Designing a nanobody against CD59 from Notolabrus celidotus

An aspartate on a short helix sits at the heart of this site on CD59, a glycoprotein of the fish Notolabrus celidotus. Beside it lie a methionine and a leucine, and nearby strands and loops add aromatic and charged side chains. Nothing here is measured: every structure and every effect is a computed prediction.

Target sequence: MSQTGLSEVFLLATAEKLTTEKTDWGKCSALDCHRCVSKKAGGPCELTVETCNPEKGACAAARFLRAPFGQYQKCMRLEDCEMLQTNSFININCCTEDMCNSF

Starting nanobody: QVQLAESGGGLVQPGGSLRLSCSASGGTDNIFRMGWYRQAPGKQRELVASIYTDRAGTTNYADSVKGRFTISRDNVEKRVYLEMNNLKPEDTAVYYCNALDLFDEYWGQGTQVTVSS

In silico complex, binder last:
């Protein structure tokens, strides 16, 4: 049950090497999505990256079909995103891989 | 805009029950989900329960509250309730009503629930 401070430093270096060669455990830890929100057509937003809270397992890309015709790209709960796919005021794509929510 | 008002919090002994209520007012026509989050001191805010406003009214619960908490809505879908049974000390938190419309997320001011003997 015990580890020394030298062991912890050595293990961290070893884990980084293993991560680059054998496992992609960084992908298992958090979802990253495009982030851009514009509440009306032509509204400004600069595309950035959002790292999702654990409860938000999807990336969304949505365009509104009614005035003021806004759009967004953001993290969203998968079930929320799928619920919005049945709404007639919004066209929304839902996906679960990093940065997948491009228009 | 949408305003949310919570009520029903308080102090209760372990094993007890409380019922939280939340009413939504303002431009509520596009709300598609309502629910409850909680935040204990030093912890991140977490989803407790949610309910969609469509006819199916599908609910979701955090694993830690399944079988003890029940979310429901009234017929006009402008008010939601959280019935909390078999309360435990770890349920102690500020409980926030939450609503999502097509663009925005809204939060109430929170109501304190304390489970302590």
């Amino acid at each position: 049950m015990s580890q020394t401070g030298l062991s912890e430093v050595f293990l961290l270096a070893t884990a980084e090497k293993l991560t680059t060669e054998k496992t992609d455990w960084g992908k298992c830890s958090a979802l990253d999505c495009h982030r851009c929100v514009s509440k009306k057509a032509g509204g400004p937003c600069e595309l950035t990256v959002e790292t999702c809270n654990p409860e938000k397992g999807a990336c969304a890309a949505a365009r509104f079909l009614r005035a003021p015709f806004g759009q967004y790209q953001k993290c969203m709960r998968l079930e929320d995103c799928e619920m919005l796919q049945t709404n007639s005021f919004i066209n929304i794509n839902c996906c679960t891989e990093d940065m997948c929510n491009s228009f | 805009q949408v305003q949310l008002a919570e009520s029903g919090g308080g102090l209760v002994q372990p094993g007890g029950s409380l019922r939280l209520s939340c009413s939504a007012s303002g431009g509520t026509d596009n709300i598609f989900r309502m629910g409850w989050y909680r935040q204990a001191p030093g912890k991140q805010r977490e989803l407790v329960a949610s309910i969609y406003t469509d006819r199916a009214g599908t609910t979701n619960y955090a694993d830690s509250v399944k079988g003890r908490f029940t979310i429901s809505r009234d017929n006009v879908e402008k008010r939601v309730y959280l019935e909390m049974n078999n309360l435990k000390p770890e349920d102690t938190a500020v409980y926030y009503c939450n609503a999502l419309d097509l663009f925005d997320e809204y939060w109430g001011q929170g109501t304190q629930v304390t489970v302590s003997s």

Numbering runs sequentially along each chain and follows no antibody scheme. At the start, the binder's F32 and R33 in CDR1, Y52 in CDR2 and L100 in CDR3 gather around that aspartate, the target's D80. The rest of CDR3 reaches toward the target's F64, Y72 and K39. Mutations are always in the binder, and each variant is compared with the working design, the best one so far.

F103A removes a CDR3 ring that lies against the target's K39, F64, G70 and Y72. The mutation is predicted to be neutral. Alanine still touches Y72 and forms a backbone hydrogen bond to the target's K74, while the binder's D104 loses its salt bridge to K39. The new bond may offset the losses, but the working design keeps phenylalanine.

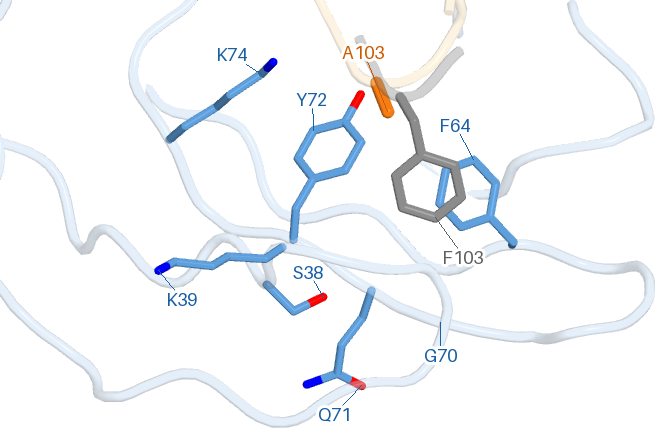
F103A near the target's K39, F64, Y72 and K74, with the old side chain gray, the new one orange and target residues blue. Each close-up shows one of several predicted models, with close polar atoms joined by dashes; the text goes by what most predictions agree on, which may be fewer bonds.

N30G+D54N alters a CDR1 residue that grazes the target's F89 and a CDR2 residue resting on its M83. Predicted affinity falls. G30 makes no lasting contact, and N54 still rests on M83. The contacts do not explain the loss, and both mutations are dropped.

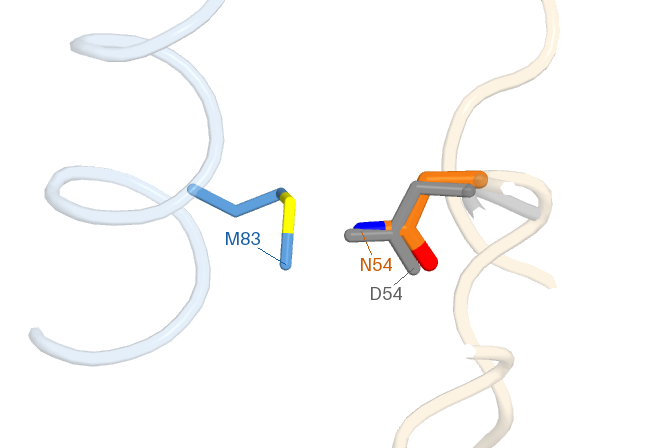
D54N beside the target's M83.

Y52D+F103L+D104Y changes two regions at once. Y52 hydrogen-bonds to the target's E79 backbone and D80 and leans on M83, F103 covers the patch around F64, and D104 pairs with K39. The result is a large predicted loss, with no reliable placement of the binder. A carboxylate near two target acids is a plausible cause, though it cannot be separated from the CDR3 changes.

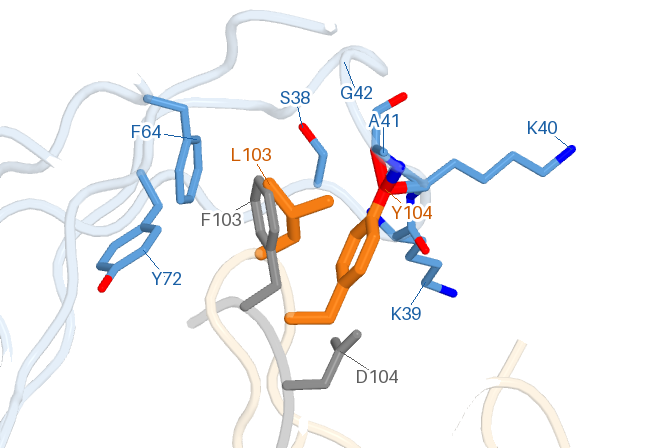
F103L and D104Y with the target's K39, F64 and Y72.

F103W enlarges the ring that contacts the target's K39, F64, G70 and Y72. Predicted affinity rises, and this variant becomes the working design. Tryptophan keeps those partners, extends to V37, S38 and Q71, and bonds through its backbone to K74. Since alanine makes that bond too, the gain probably comes from the indole covering surface that phenylalanine leaves open.

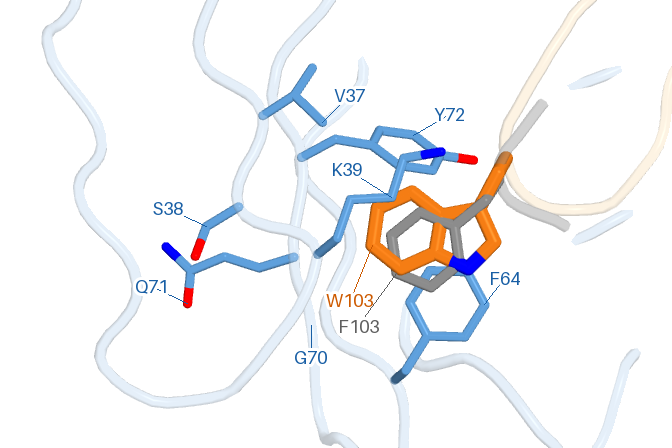
F103W among the target's V37, S38, K39, F64, Q71 and Y72.

Next door in CDR3, L102F replaces a leucine that touches the target's F64 and F89 and makes a backbone hydrogen bond to Y72. Predicted affinity holds steady. The ring preserves these interactions and also reaches L84 and I90. The hydrophobic pocket seems to have room for it, but the extra contact brings no clear benefit, and leucine stays.

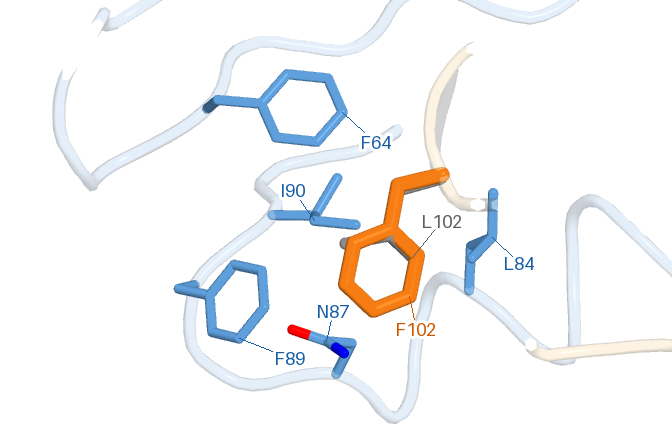
L102F with the target's F64, L84, F89 and I90.

D29S+S50A+L102F combines that mutation with changes to D29 in CDR1, which has no stable target contact, and S50 in CDR2, which just brushes the target's R77. This set is predicted to be neutral and is not kept. Neither S29 nor A50 engages the target, and F102 fills the same pocket. The binder's T58 meets M83 while its Y52 loses a bond to the D80 backbone, changes that may roughly cancel.

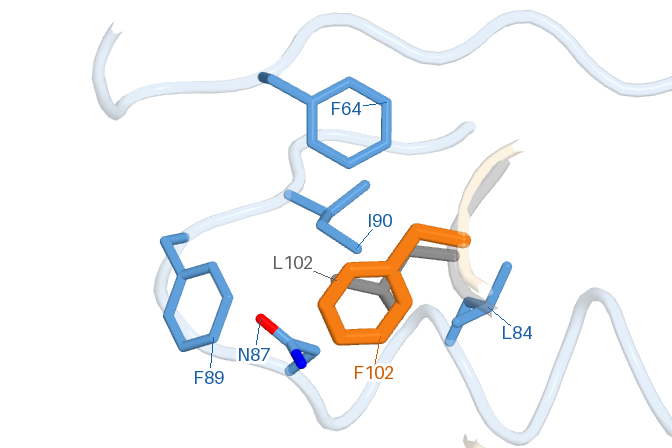
L102F in the triple variant, beside the target's F64, L84, F89 and I90.

L100V shortens a CDR3 side chain that presses against the target's D80. No change in affinity is expected, so the working design stands. Valine has no consistent contact, which suggests that a hydrocarbon touching this carboxylate contributes little.

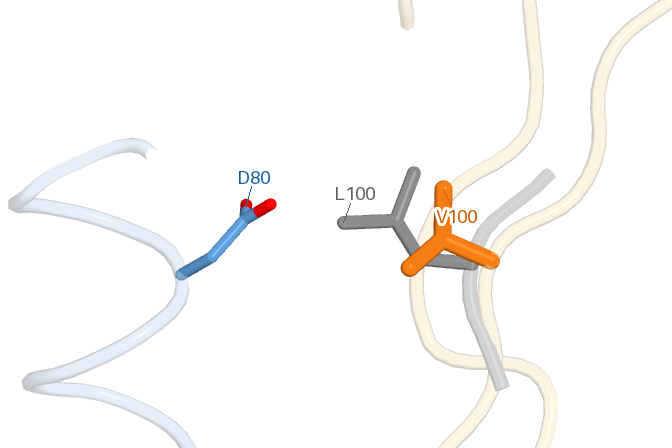
L100V near the target's D80.

S50A+L100V+L102F brings together changes at the serine near the target's R77, the leucine on D80 and the leucine against F64 and F89. The combination is expected to enhance affinity, and all three mutations are carried forward. A50 is clear of the target, V100 only skims D80, and F102 adds L84 and I90. Meanwhile the binder's F32 loses M83, and Y52 loses its bond to the D80 backbone. Each mutation has already appeared in a neutral variant, so small effects may be adding up, or the smaller side chains may let the larger ring settle.

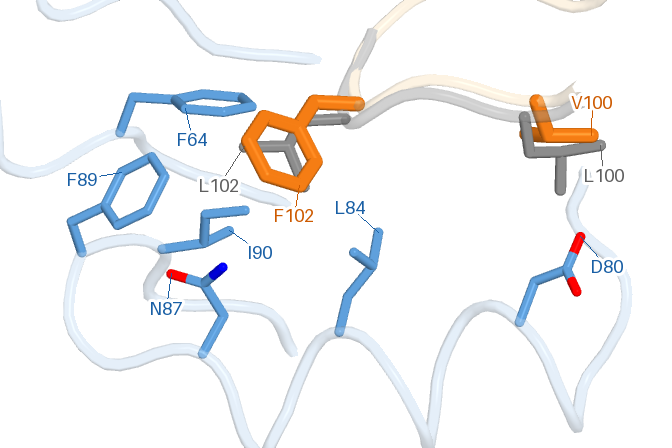
L102F and L100V with the target's F64, D80, L84, F89 and I90.

E105V removes a CDR3 glutamate that forms a salt bridge with the target's K56. Predicted affinity falls sharply. The binder shifts, putting V105 on the target's D80 and M83, while its own F32 and R33 lose their packing on D80. Its framework R45 also approaches the target's R77, a like charge. The damage may reflect this rearrangement more than the missing salt bridge itself.

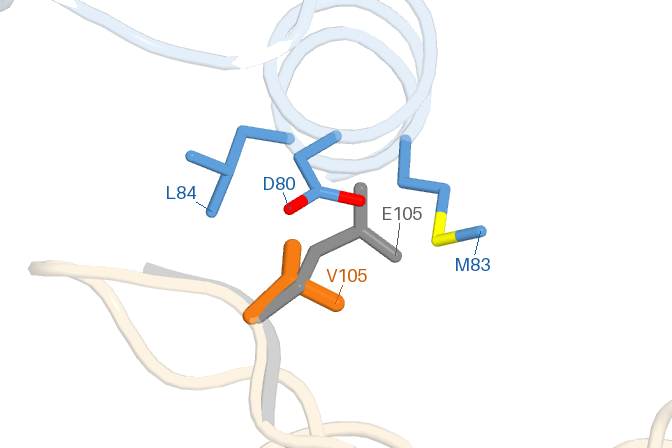
E105V with the target's D80, M83 and L84, the old binder laid onto the new pose.

Y52S+D104F replaces the tyrosine that spans the target's E79, D80 and M83, along with the aspartate paired with K39. The pair is predicted to be deleterious. Serine retains only M83, and phenylalanine spreads over the target's V37, K39, K40 and A41. The binder's R33 also loses packing on D80, and its Y37 loses a hydrogen bond to E55. New contact at the edge apparently fails to repay these losses, although neither mutation is tested alone.

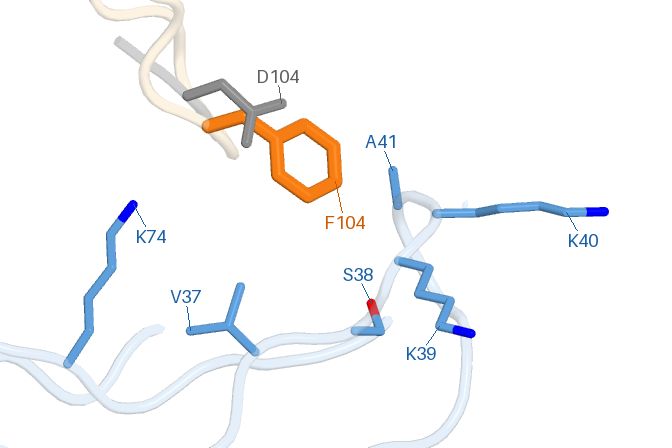
D104F beside the target's V37, K39, K40 and A41.

E105W puts a large aromatic in place of the glutamate paired with the target's K56. Predicted affinity is essentially unchanged, and glutamate stays. Tryptophan lies against K56 and R77, and the binder's Y52 gains a hydrogen bond to R77. Aromatic faces can interact well with cations, so the indole may substitute for the salt bridge in a way that valine cannot.

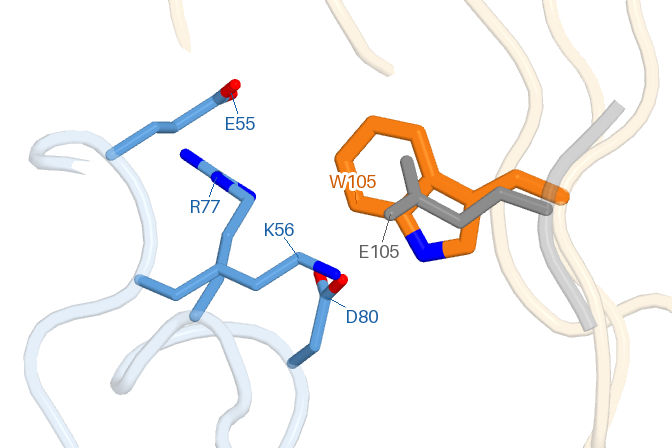
E105W with the target's K56 and R77.

Y52F+F102Y takes a hydroxyl from the ring that hydrogen-bonds to the target's D80 and adds one to the ring among F64, L84, F89 and I90. This gives a predicted gain and a new working design. F52 still covers E79, D80 and M83, while Y102 keeps its pocket and adds a hydrogen bond to the target's N87. The binder's F32 regains M83, and its R33 gains a salt bridge to E55 and packing on R77. Either mutation could be responsible, but the hydroxyl at 52 appears dispensable here.

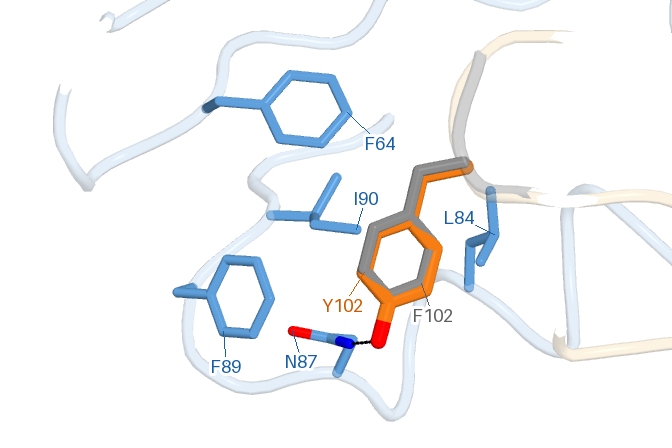
F102Y with the target's F64, L84, N87, F89 and I90.

V100L restores leucine where valine lightly touches the target's R77 and D80. The reversal is expected to hurt. Leucine presses on D80 again, and the binder's R33 loses its salt bridges to E55 and E79 and its packing on R77. The extra bulk may crowd this arginine. Since the opposite swap was neutral earlier, the preference for valine seems to depend on the surrounding residues.

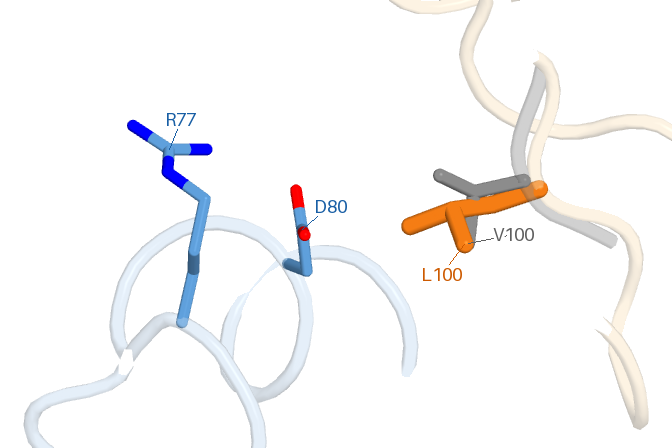
V100L beside the target's R77 and D80.

F32L exchanges the CDR1 ring that rests on the target's D80, M83 and L84 for an aliphatic side chain. A large loss of affinity is predicted. Leucine holds only L84. The binder's R33 loses E55 and E79 and its Y37 loses E55, which now pairs with the binder's R45. The ring probably both covers the helix and positions its charged neighbour.

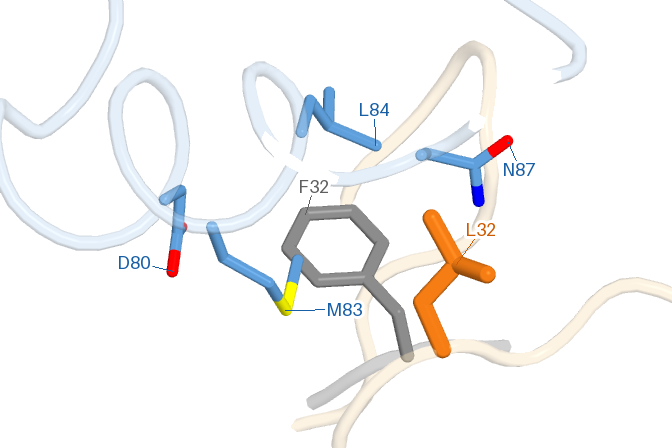
F32L with the target's D80, M83 and L84.

R33G deletes the CDR1 side chain that forms salt bridges with the target's E55, E79 and D80 while lying close to R77. Predicted affinity drops steeply, and no dependable bound structure emerges. The acidic cluster presumably needs its positive partner, and glycine may also loosen the loop.

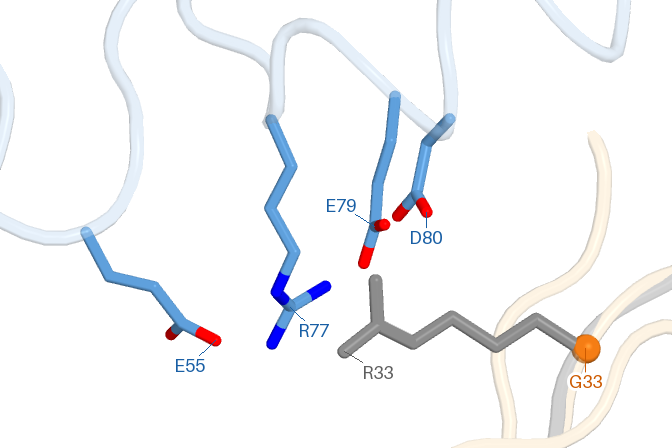
R33G near the target's E55, R77, E79 and D80, the variant laid onto the earlier design's pose.

R33E+D104Y reverses the charge facing that cluster and replaces the aspartate paired with the target's K39. It is expected to reduce affinity greatly, and the binder's position is again uncertain. Glutamate would likely repel the target's acids. Removing the arginine was already very costly, so the variant says little about D104Y.

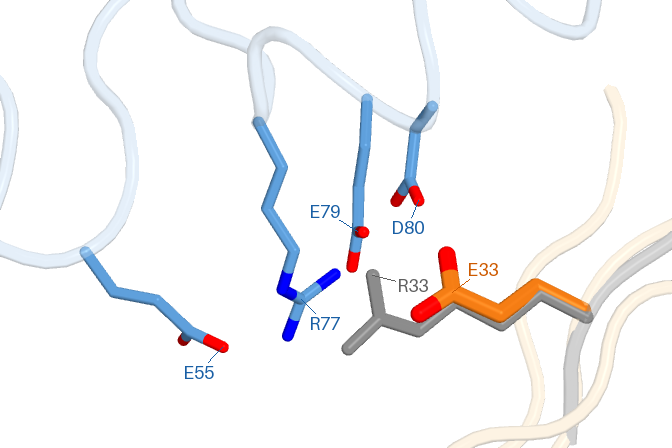
R33E near the target's E55, R77, E79 and D80, the variant laid onto the earlier design's pose.

Y102L+E105K changes the tyrosine that fills the hydrophobic pocket and bonds to the target's N87, plus the glutamate that now pairs with both K56 and R77. The variant is predicted to be strongly deleterious and yields no trustworthy pose. Leucine was tolerated at 102 in earlier designs, so lysine facing two positive residues is the likelier cause, though this is not isolated.

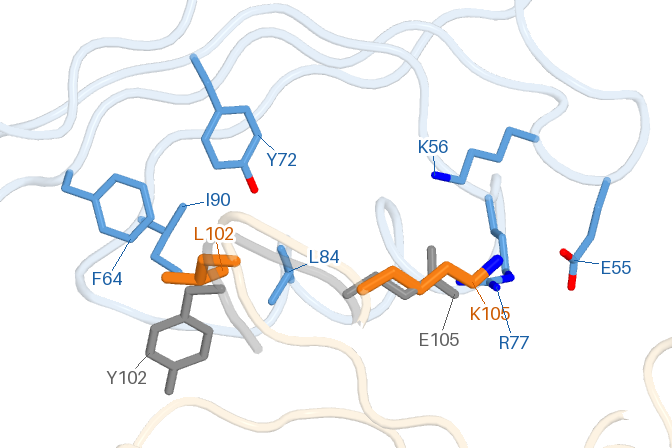
Y102L and E105K with the target's K56, F64, R77, L84 and I90, the variant laid onto the earlier design's pose.

The best design overall is the one reached with Y52F+F102Y. Relative to the start it carries S50A+Y52F+L100V+L102Y+F103W, with a confidently modelled interface and a large predicted gain in affinity.

Final nanobody: QVQLAESGGGLVQPGGSLRLSCSASGGTDNIFRMGWYRQAPGKQRELVAAIFTDRAGTTNYADSVKGRFTISRDNVEKRVYLEMNNLKPEDTAVYYCNAVDYWDEYWGQGTQVTVSS

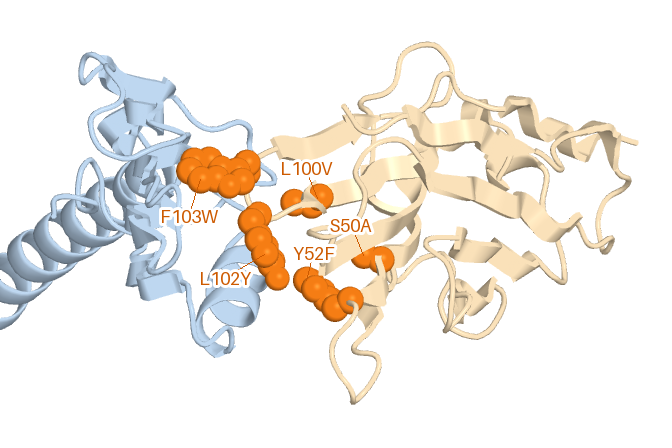
The whole final complex, with the target pale blue, the binder pale orange and side chains that differ from the start as orange spheres.

The predictions favor a binder that meets the target's acidic E55, E79 and D80 with arginine at 33, and covers the helix around M83 with aromatic rings at 32 and 52. In this setting they prefer the compact valine to leucine at 100. In CDR3 they favor tryptophan at 103 across the strand surface, and an aromatic at 102 in the pocket of the target's F64, L84, F89 and I90, where tyrosine can also reach N87. Acids at 104 and 105 complement the target's K39, K56 and R77, although tryptophan is tolerated at 105.

The clearest things to avoid, by these predictions, are removing R33, trading F32 for leucine and placing valine at 105. An acid at 33 or 52, serine at 52, an aromatic at 104 and lysine at 105 also look unfavorable, though each appears only alongside other mutations.